The starting design was a nanobody (VHH) modelled against a largely helical surface of a HEPN domain-containing protein from Pyrobaculum sp. All structures and binding outcomes described here came from computation, not experiment.

The target sequence was: MSCREILWKIKTLCRISCTAAQLTALLNAATAACDCPDLRQYRDYYTEAEPRQDIYTHPDAAHGLMAEVERCIQAPS

The starting nanobody sequence was: QVQLVESGGGLVQAGGSLRLSCAASGFTSSRYVMGWYRQAPGKEREFVAAILVSDGRTYYADSVKGRFTISRDNAKNTVYLQMNSLKPEDTAVYYCAVFDLSSDNVDDWRDYWGQGTQVTVSS

This is the structural model for those sequences.
Amino acid sequence: MSCREILWKIKTLCRISCTAAQLTALLNAATAACDCPDLRQYRDYYTEAEPRQDIYTHPDAAHGLMAEVERCIQAPS
Amino acid sequence: QVQLVESGGGLVQAGGSLRLSCAASGFTSSRYVMGWYRQAPGKEREFVAAILVSDGRTYYADSVKGRFTISRDNAKNTVYLQMNSLKPEDTAVYYCAVFDLSSDNVDDWRDYWGQGTQVTVSS
Repeated sequence: MSCREILWKIKTLCRISCTAAQLTALLNAATAACDCPDLRQYRDYYTEAEPRQDIYTHPDAAHGLMAEVERCIQAPS
Repeated sequence: QVQLVESGGGLVQAGGSLRLSCAASGFTSSRYVMGWYRQAPGKEREFVAAILVSDGRTYYADSVKGRFTISRDNAKNTVYLQMNSLKPEDTAVYYCAVFDLSSDNVDDWRDYWGQGTQVTVSS
């Protein structure tokens, strides 16, 4: 997946439903494919979370991630 | 074979209502998201509304919240978008989408898109 495709999936699909395991997989791919270093803190956070936990069980982190994804989508590549 | 068939688009005056339908077939997974996206000419495709099939949670773009309602027929893999208080800025091709999220491996995720239905809101 390209950087843009990965970020788009986080922005749209994980707004509705993602487990921590699914989001960790997307964030691993994003940190490899995108020049968006601020995503690493969210990857580290969700790597330690319960893998089947819905990410909106702790909504502050999920909202912070979505803001960072939006910033990365709009940054020049 | 997965198939998505949209219907219900058309021309309507501002303030009017339309109901879009999307019939989905060929799915074997129970963990997926069904939803609606739209694309106006010269713009990027944008999220409108979605429903998580497993528990019925719904989600809306801020621009449509309070005006649009997504719902699902549990006996059929059919999702509906009730669009009320339509505005000219709602004019777009509306796409039904299904996202199969059953795998933790994101390379196994599959996205299915309908062919789109035109919604035109005249002033």

Residues were numbered sequentially along each chain, not by an antibody scheme. The binder's CDR3 covered a hydrophobic patch, with F99 against target L13, V106 against A25 and L26, and W109 across L13, Q22 and L26. Binder V33, A50 and Y59 gathered around target I16, while framework Y37 rested on target W8. Salt bridges joined binder R57 to target D54 and binder D111 to target K9. Each new design was made from, and compared with, the best one so far, termed the parent.

For R31Y+R57K, the predicted call was worse. In the parent, R31 of CDR1 only grazed target T19 and Q22, while R57 of CDR2 paired with target D54. Lysine kept the positive charge but had a shorter reach and fewer hydrogen-bond donors. The design could not be placed reliably on the target, and neither replacement could be blamed alone.

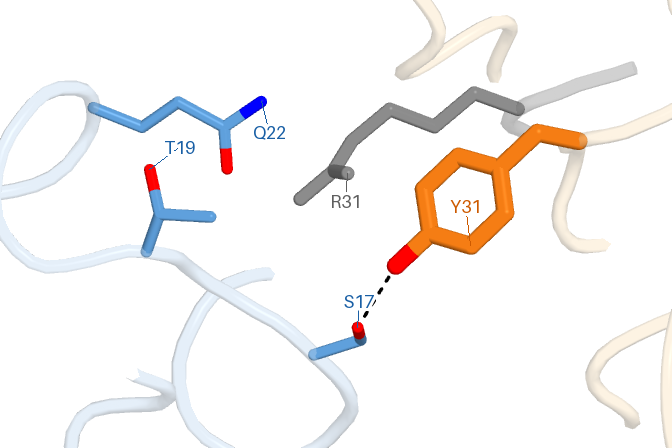
Binder replacement R31Y, with the old side chain in gray, the new one in orange, and target S17, T19 and Q22 in blue. Dashes in these pictures mark polar contacts in a single prediction; the text goes by what most predictions agree on, which may be fewer bonds.

Carrying Y59D, the binder was predicted to attach with about equal firmness. The CDR2 tyrosine had lain against target R15 and I16 and hydrogen-bonded to the R15 backbone. Aspartate kept both neighbours and exchanged that bond for a salt bridge with R15. Elsewhere, binder F47, R57 and D104 gained contact with target R15, I16 and A21, respectively, while binder D111 lost its bridge to target K9. These changes may have offset one another, and the parent was retained.

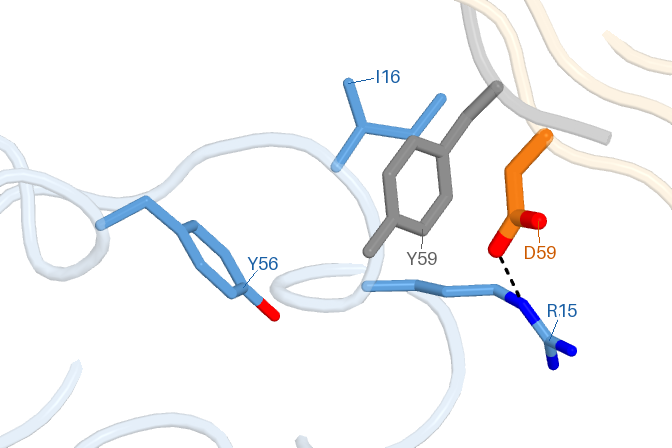
Binder replacement Y59D beside target R15, I16 and Y56.

Adding R31Y+D111F was expected to make binding weaker. D111 in CDR3 had sat between the attraction of target K9 and the like charge of target E5, and phenylalanine put a bulky nonpolar ring in its place. No dependable complex emerged, so its effect could not be separated from that of R31Y at the interface rim.

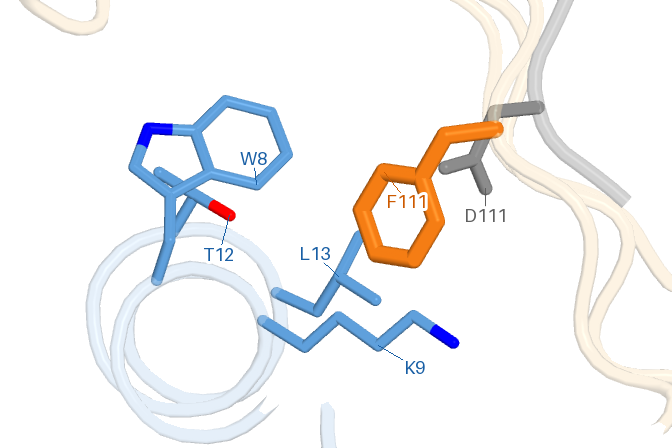
Binder replacement D111F with target W8, K9, T12 and L13.

Predicted binding after W109S deteriorated. The CDR3 tryptophan had spanned target L13, Q22 and L26, a surface that a small polar serine could hardly cover. Lost hydrophobic burial was the likely cause, although there was no trustworthy pose to confirm it.

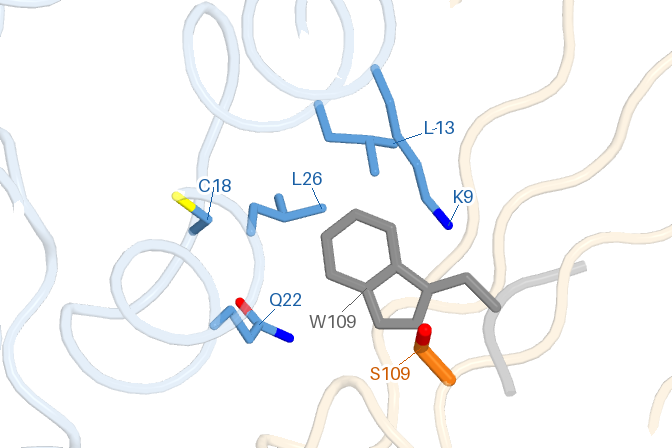
Binder replacement W109S among target K9, L13, C18, Q22 and L26.

The computed call on R31K+L52V was worse. Lysine preserved the charge of binder R31, at the fringe of target T19 and Q22, and valine replaced the CDR2 leucine that had leaned on target S17 with a shorter, β-branched side chain. The binding mode became uncertain, and the parent's contacts did not explain why such a conservative pair fared poorly.

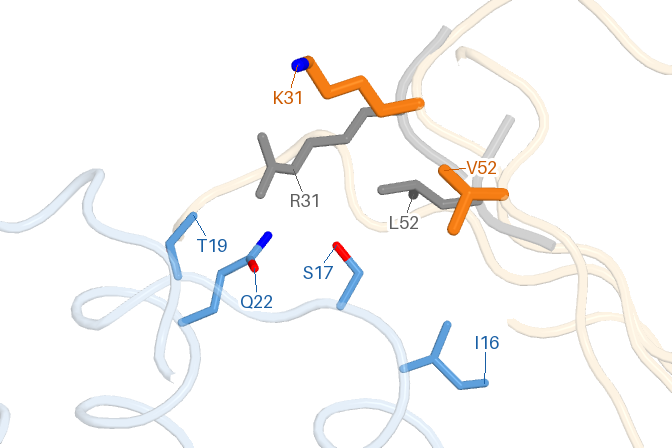
Binder replacements R31K+L52V near target I16, S17, T19 and Q22.

With S103G+D104N, the binder was expected to attach less firmly. Both CDR3 residues had been peripheral, S103 brushing target Q22 and D104 brushing T19 and Q22. The pair added backbone freedom and removed a negative charge, either of which might have unsettled the loop, but no reliable structure was obtained.

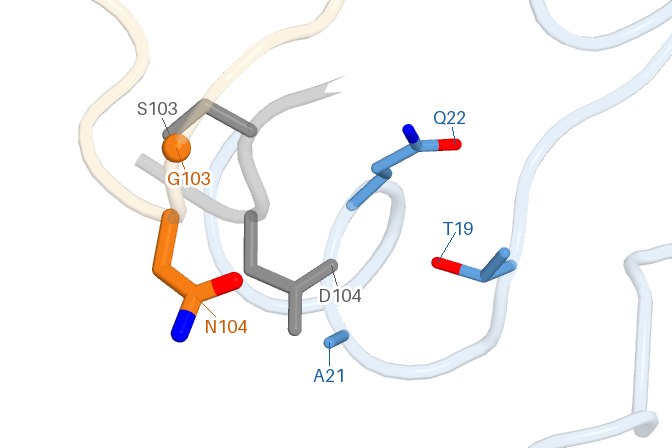
Binder replacements S103G+D104N with target T19, A21 and Q22.

Adding D104N alone was predicted to make binding weaker. This design also lacked a convincing pose, so exchanging the carboxylate for an amide was enough without the glycine. The faint contacts of binder D104 with target T19 and Q22 offered no explanation.

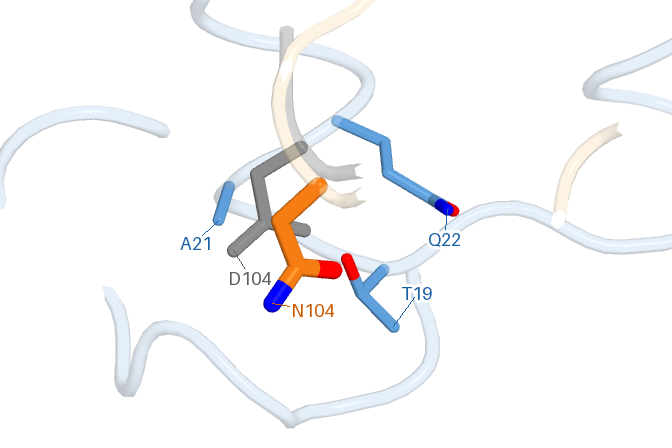
Binder replacement D104N beside target T19, A21 and Q22.

Modelled binding after D111L deteriorated. Leucine could not form the salt bridge with target K9, and the complex was poorly defined. The Y59D design had lost that bridge without an overall penalty, however, so a sizeable hydrophobic group beside the charged target E5 and K9 may have been the greater problem.

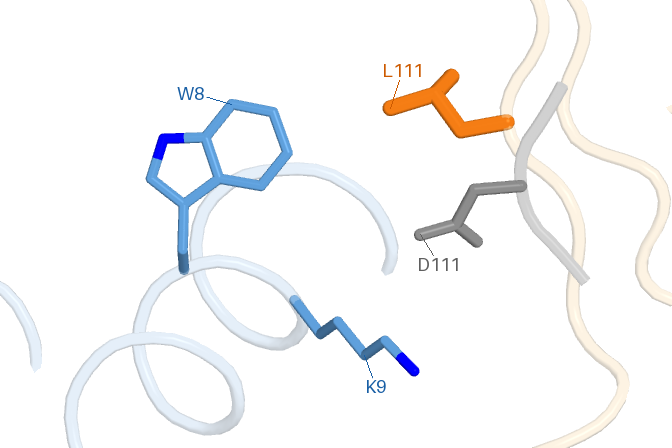
Binder replacement D111L with target W8 and K9.

For W109Y, the predicted call was worse. Tyrosine kept an aromatic ring at the position facing target L13, Q22 and L26, yet gave no dependable placement. This suggested that the patch favored the breadth and shape of the indole over aromatic character alone.

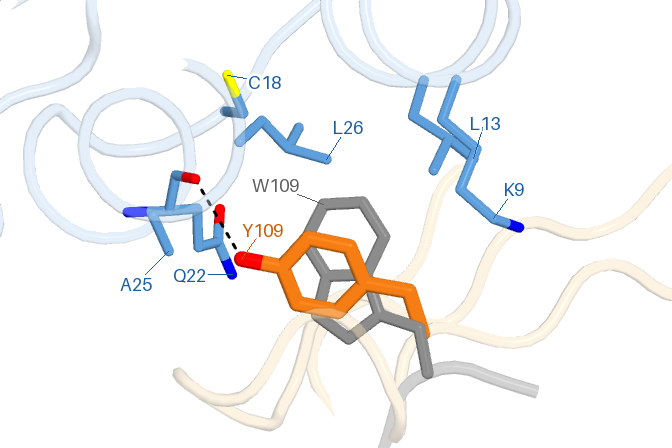
Binder replacement W109Y among target K9, L13, C18, Q22, A25 and L26.

Carrying L52H+V106M, the binder was predicted to hold the target less firmly. Histidine introduced a polar ring where leucine had met target S17, and methionine lengthened the compact side chain that had rested on target A25 and L26. Either could have crowded the interface, but without a credible pose the cause remained open.

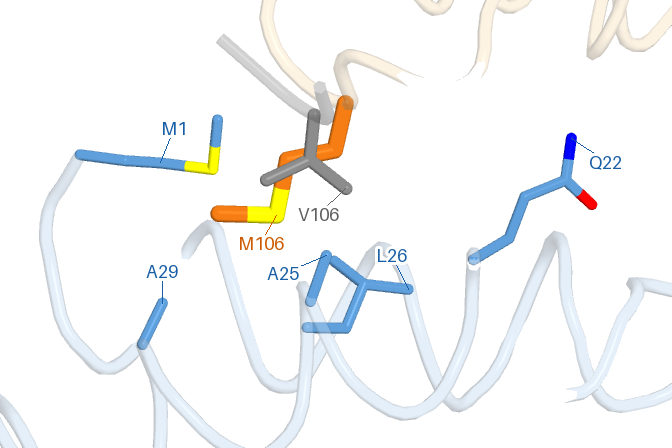
Binder replacement V106M with target M1, Q22, A25, L26 and A29.

Adding V33W+D111Y was expected to weaken binding. V33 in CDR1 had fitted against target I16, where tryptophan would need much more room, while tyrosine replaced the carboxylate facing target K9. Excess bulk at either site was plausible, although the design could not be positioned with any certainty.

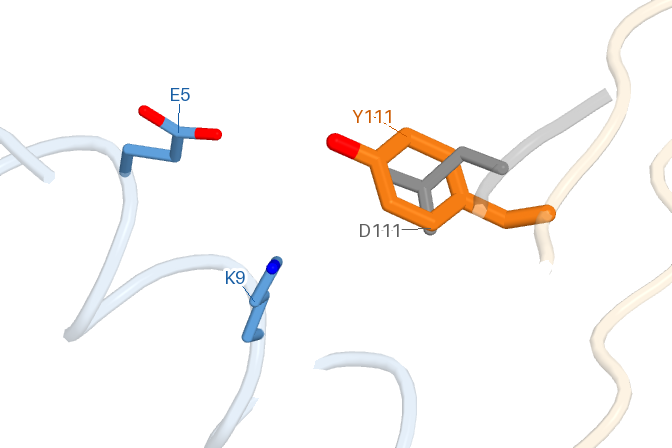
Binder replacement D111Y beside target E5 and K9.

Computed binding after F99Y deteriorated. F99 in CDR3 had made a nonpolar contact with target L13. No reliable complex was available, but the only addition was a hydroxyl, which may have been costly to bury without a hydrogen-bond partner.

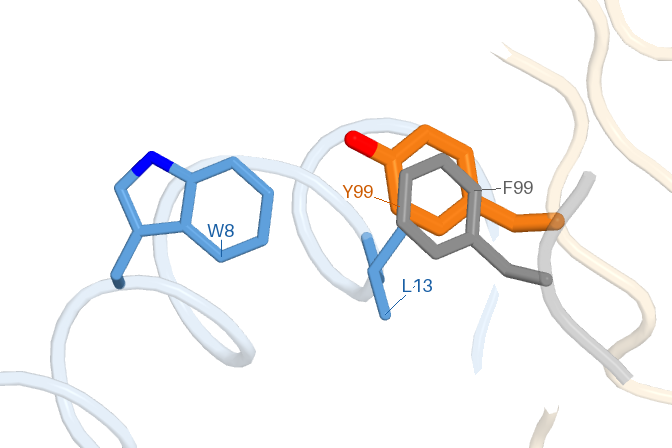
Binder replacement F99Y with target W8 and L13.

The modelled call on L101P was worse. This CDR3 residue had hydrogen-bonded to target Q22 through its backbone. Proline, lacking an amide hydrogen and restricting backbone angles, may have disrupted that bond or the loop shape behind it. The design had no well-defined pose of its own.

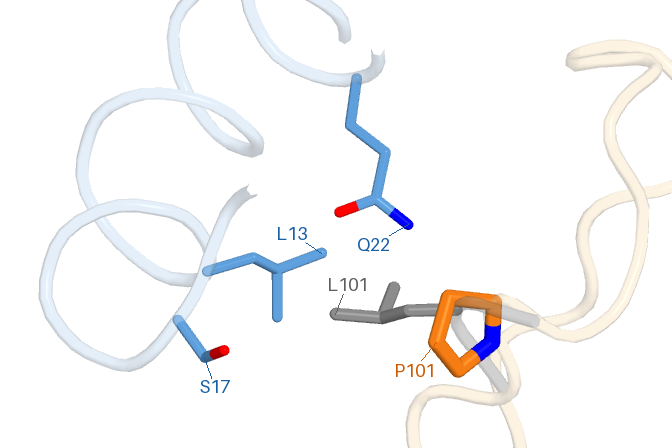
Binder replacement L101P laid onto the parent's pose, with target L13, S17 and Q22.

Carrying V106I, the binder was expected to attach about as firmly as the parent. Isoleucine preserved the β-branched, hydrophobic contact with target A25 and L26 and also reached target M1. Touching the chain terminus apparently added little, and the starting design remained the parent.

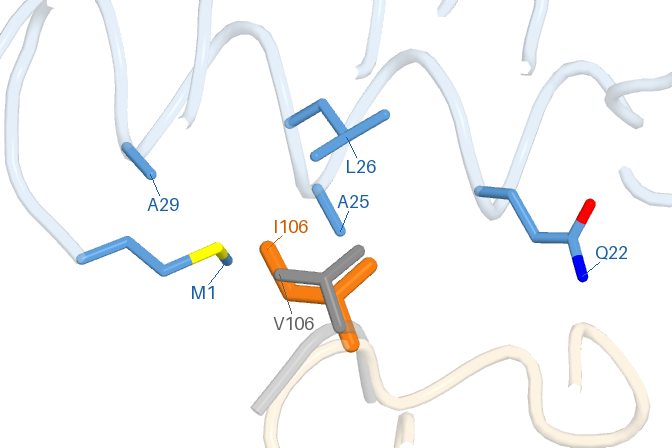
Binder replacement V106I among target M1, Q22, A25, L26 and A29.

Adding L52A was predicted to make binding much tighter. Whereas leucine had lain against target S17, alanine met I16. Binder R57 also gained contact with I16, and binder Y59 shifted from I16 onto target K11 and T12. Trimming the side chain to a methyl group probably let CDR2 settle against the helix in a way that leucine, valine or histidine would not allow. This design became the parent.

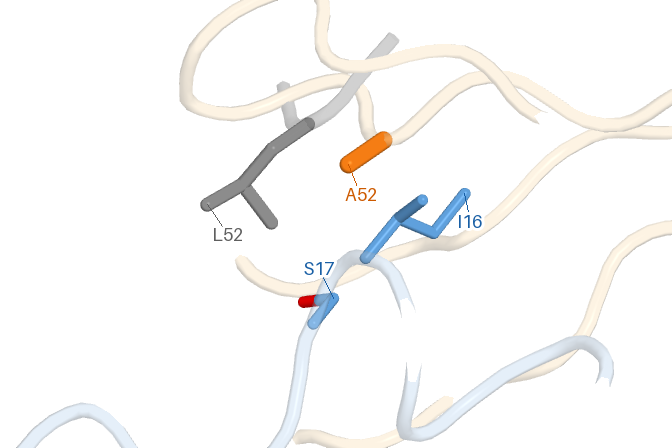
Binder replacement L52A beside target I16 and S17.

Predicted binding after A50V+D111S improved greatly. In the new parent, A50 of CDR2 only skimmed target T12 and I16, whereas valine pressed against I16, plausibly filling a gap. S111 made no persistent target contact, giving up the bridge to K9 but also escaping the like charge of E5 without adding hydrophobic bulk. Binder W109 additionally reached target C18. Neither replacement was isolated, so the gain belonged to the pair, and both were carried forward.

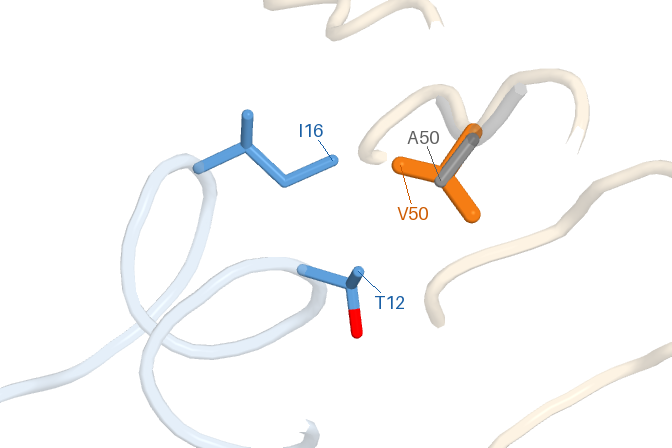
Binder replacement A50V with target T12 and I16.

For W109F, the computed call was far worse. Tryptophan had covered target L13, C18, Q22 and L26, but phenylalanine retained only Q22 and L26, and binder L101 lost its own contact with L13. As with serine and tyrosine, the smaller side chain seemed unable to span the patch, and the parent was kept.

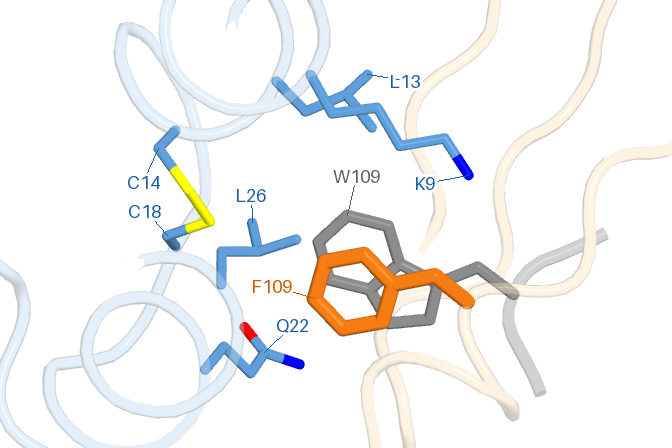
Binder replacement W109F among target K9, L13, C14, C18, Q22 and L26.

The best design overall was A50V+L52A+D111S, which had a confidently modelled interface and was predicted to bind far better than the starting nanobody.

Its sequence was: QVQLVESGGGLVQAGGSLRLSCAASGFTSSRYVMGWYRQAPGKEREFVAVIAVSDGRTYYADSVKGRFTISRDNAKNTVYLQMNSLKPEDTAVYYCAVFDLSSDNVDDWRSYWGQGTQVTVSS

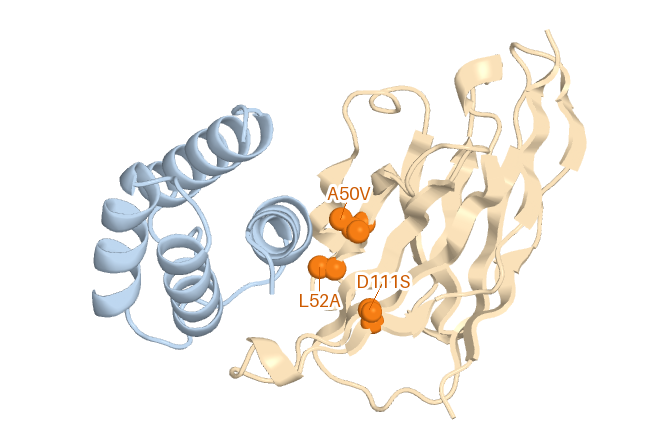
The whole final complex, with the target in pale blue, the binder in pale orange, and the side chains of A50V+L52A+D111S as orange spheres.

Taken together, the predictions favored a binder that fitted closely around two hydrophobic features of the target. The patch formed by target L13, C18, Q22 and L26 called for tryptophan at binder position 109, supported by phenylalanine at 99, valine or isoleucine at 106, and a backbone at 101 and 103 able to hydrogen-bond to Q22. Target I16 was best enclosed by compact nonpolar side chains, with valine at binder positions 33 and 50 and, most clearly, alanine at 52. Around these, binder R57 paired with target D54, framework F47 lay on target W8 and T12, and position 59 engaged target R15 as tyrosine or, in the starting background, about equally well as aspartate.

The predictions disfavored smaller side chains at binder position 109, a ring hydroxyl at 99, proline at 101, asparagine in place of D104, and leucine at 111, where the best design carried a small polar serine. Replacing R31 or R57, enlarging V33, and placing valine or histidine at 52, glycine at 103, methionine at 106 or an aromatic ring at 111 also accompanied weaker predicted binding, but only in pairs, which made them less certain things to avoid.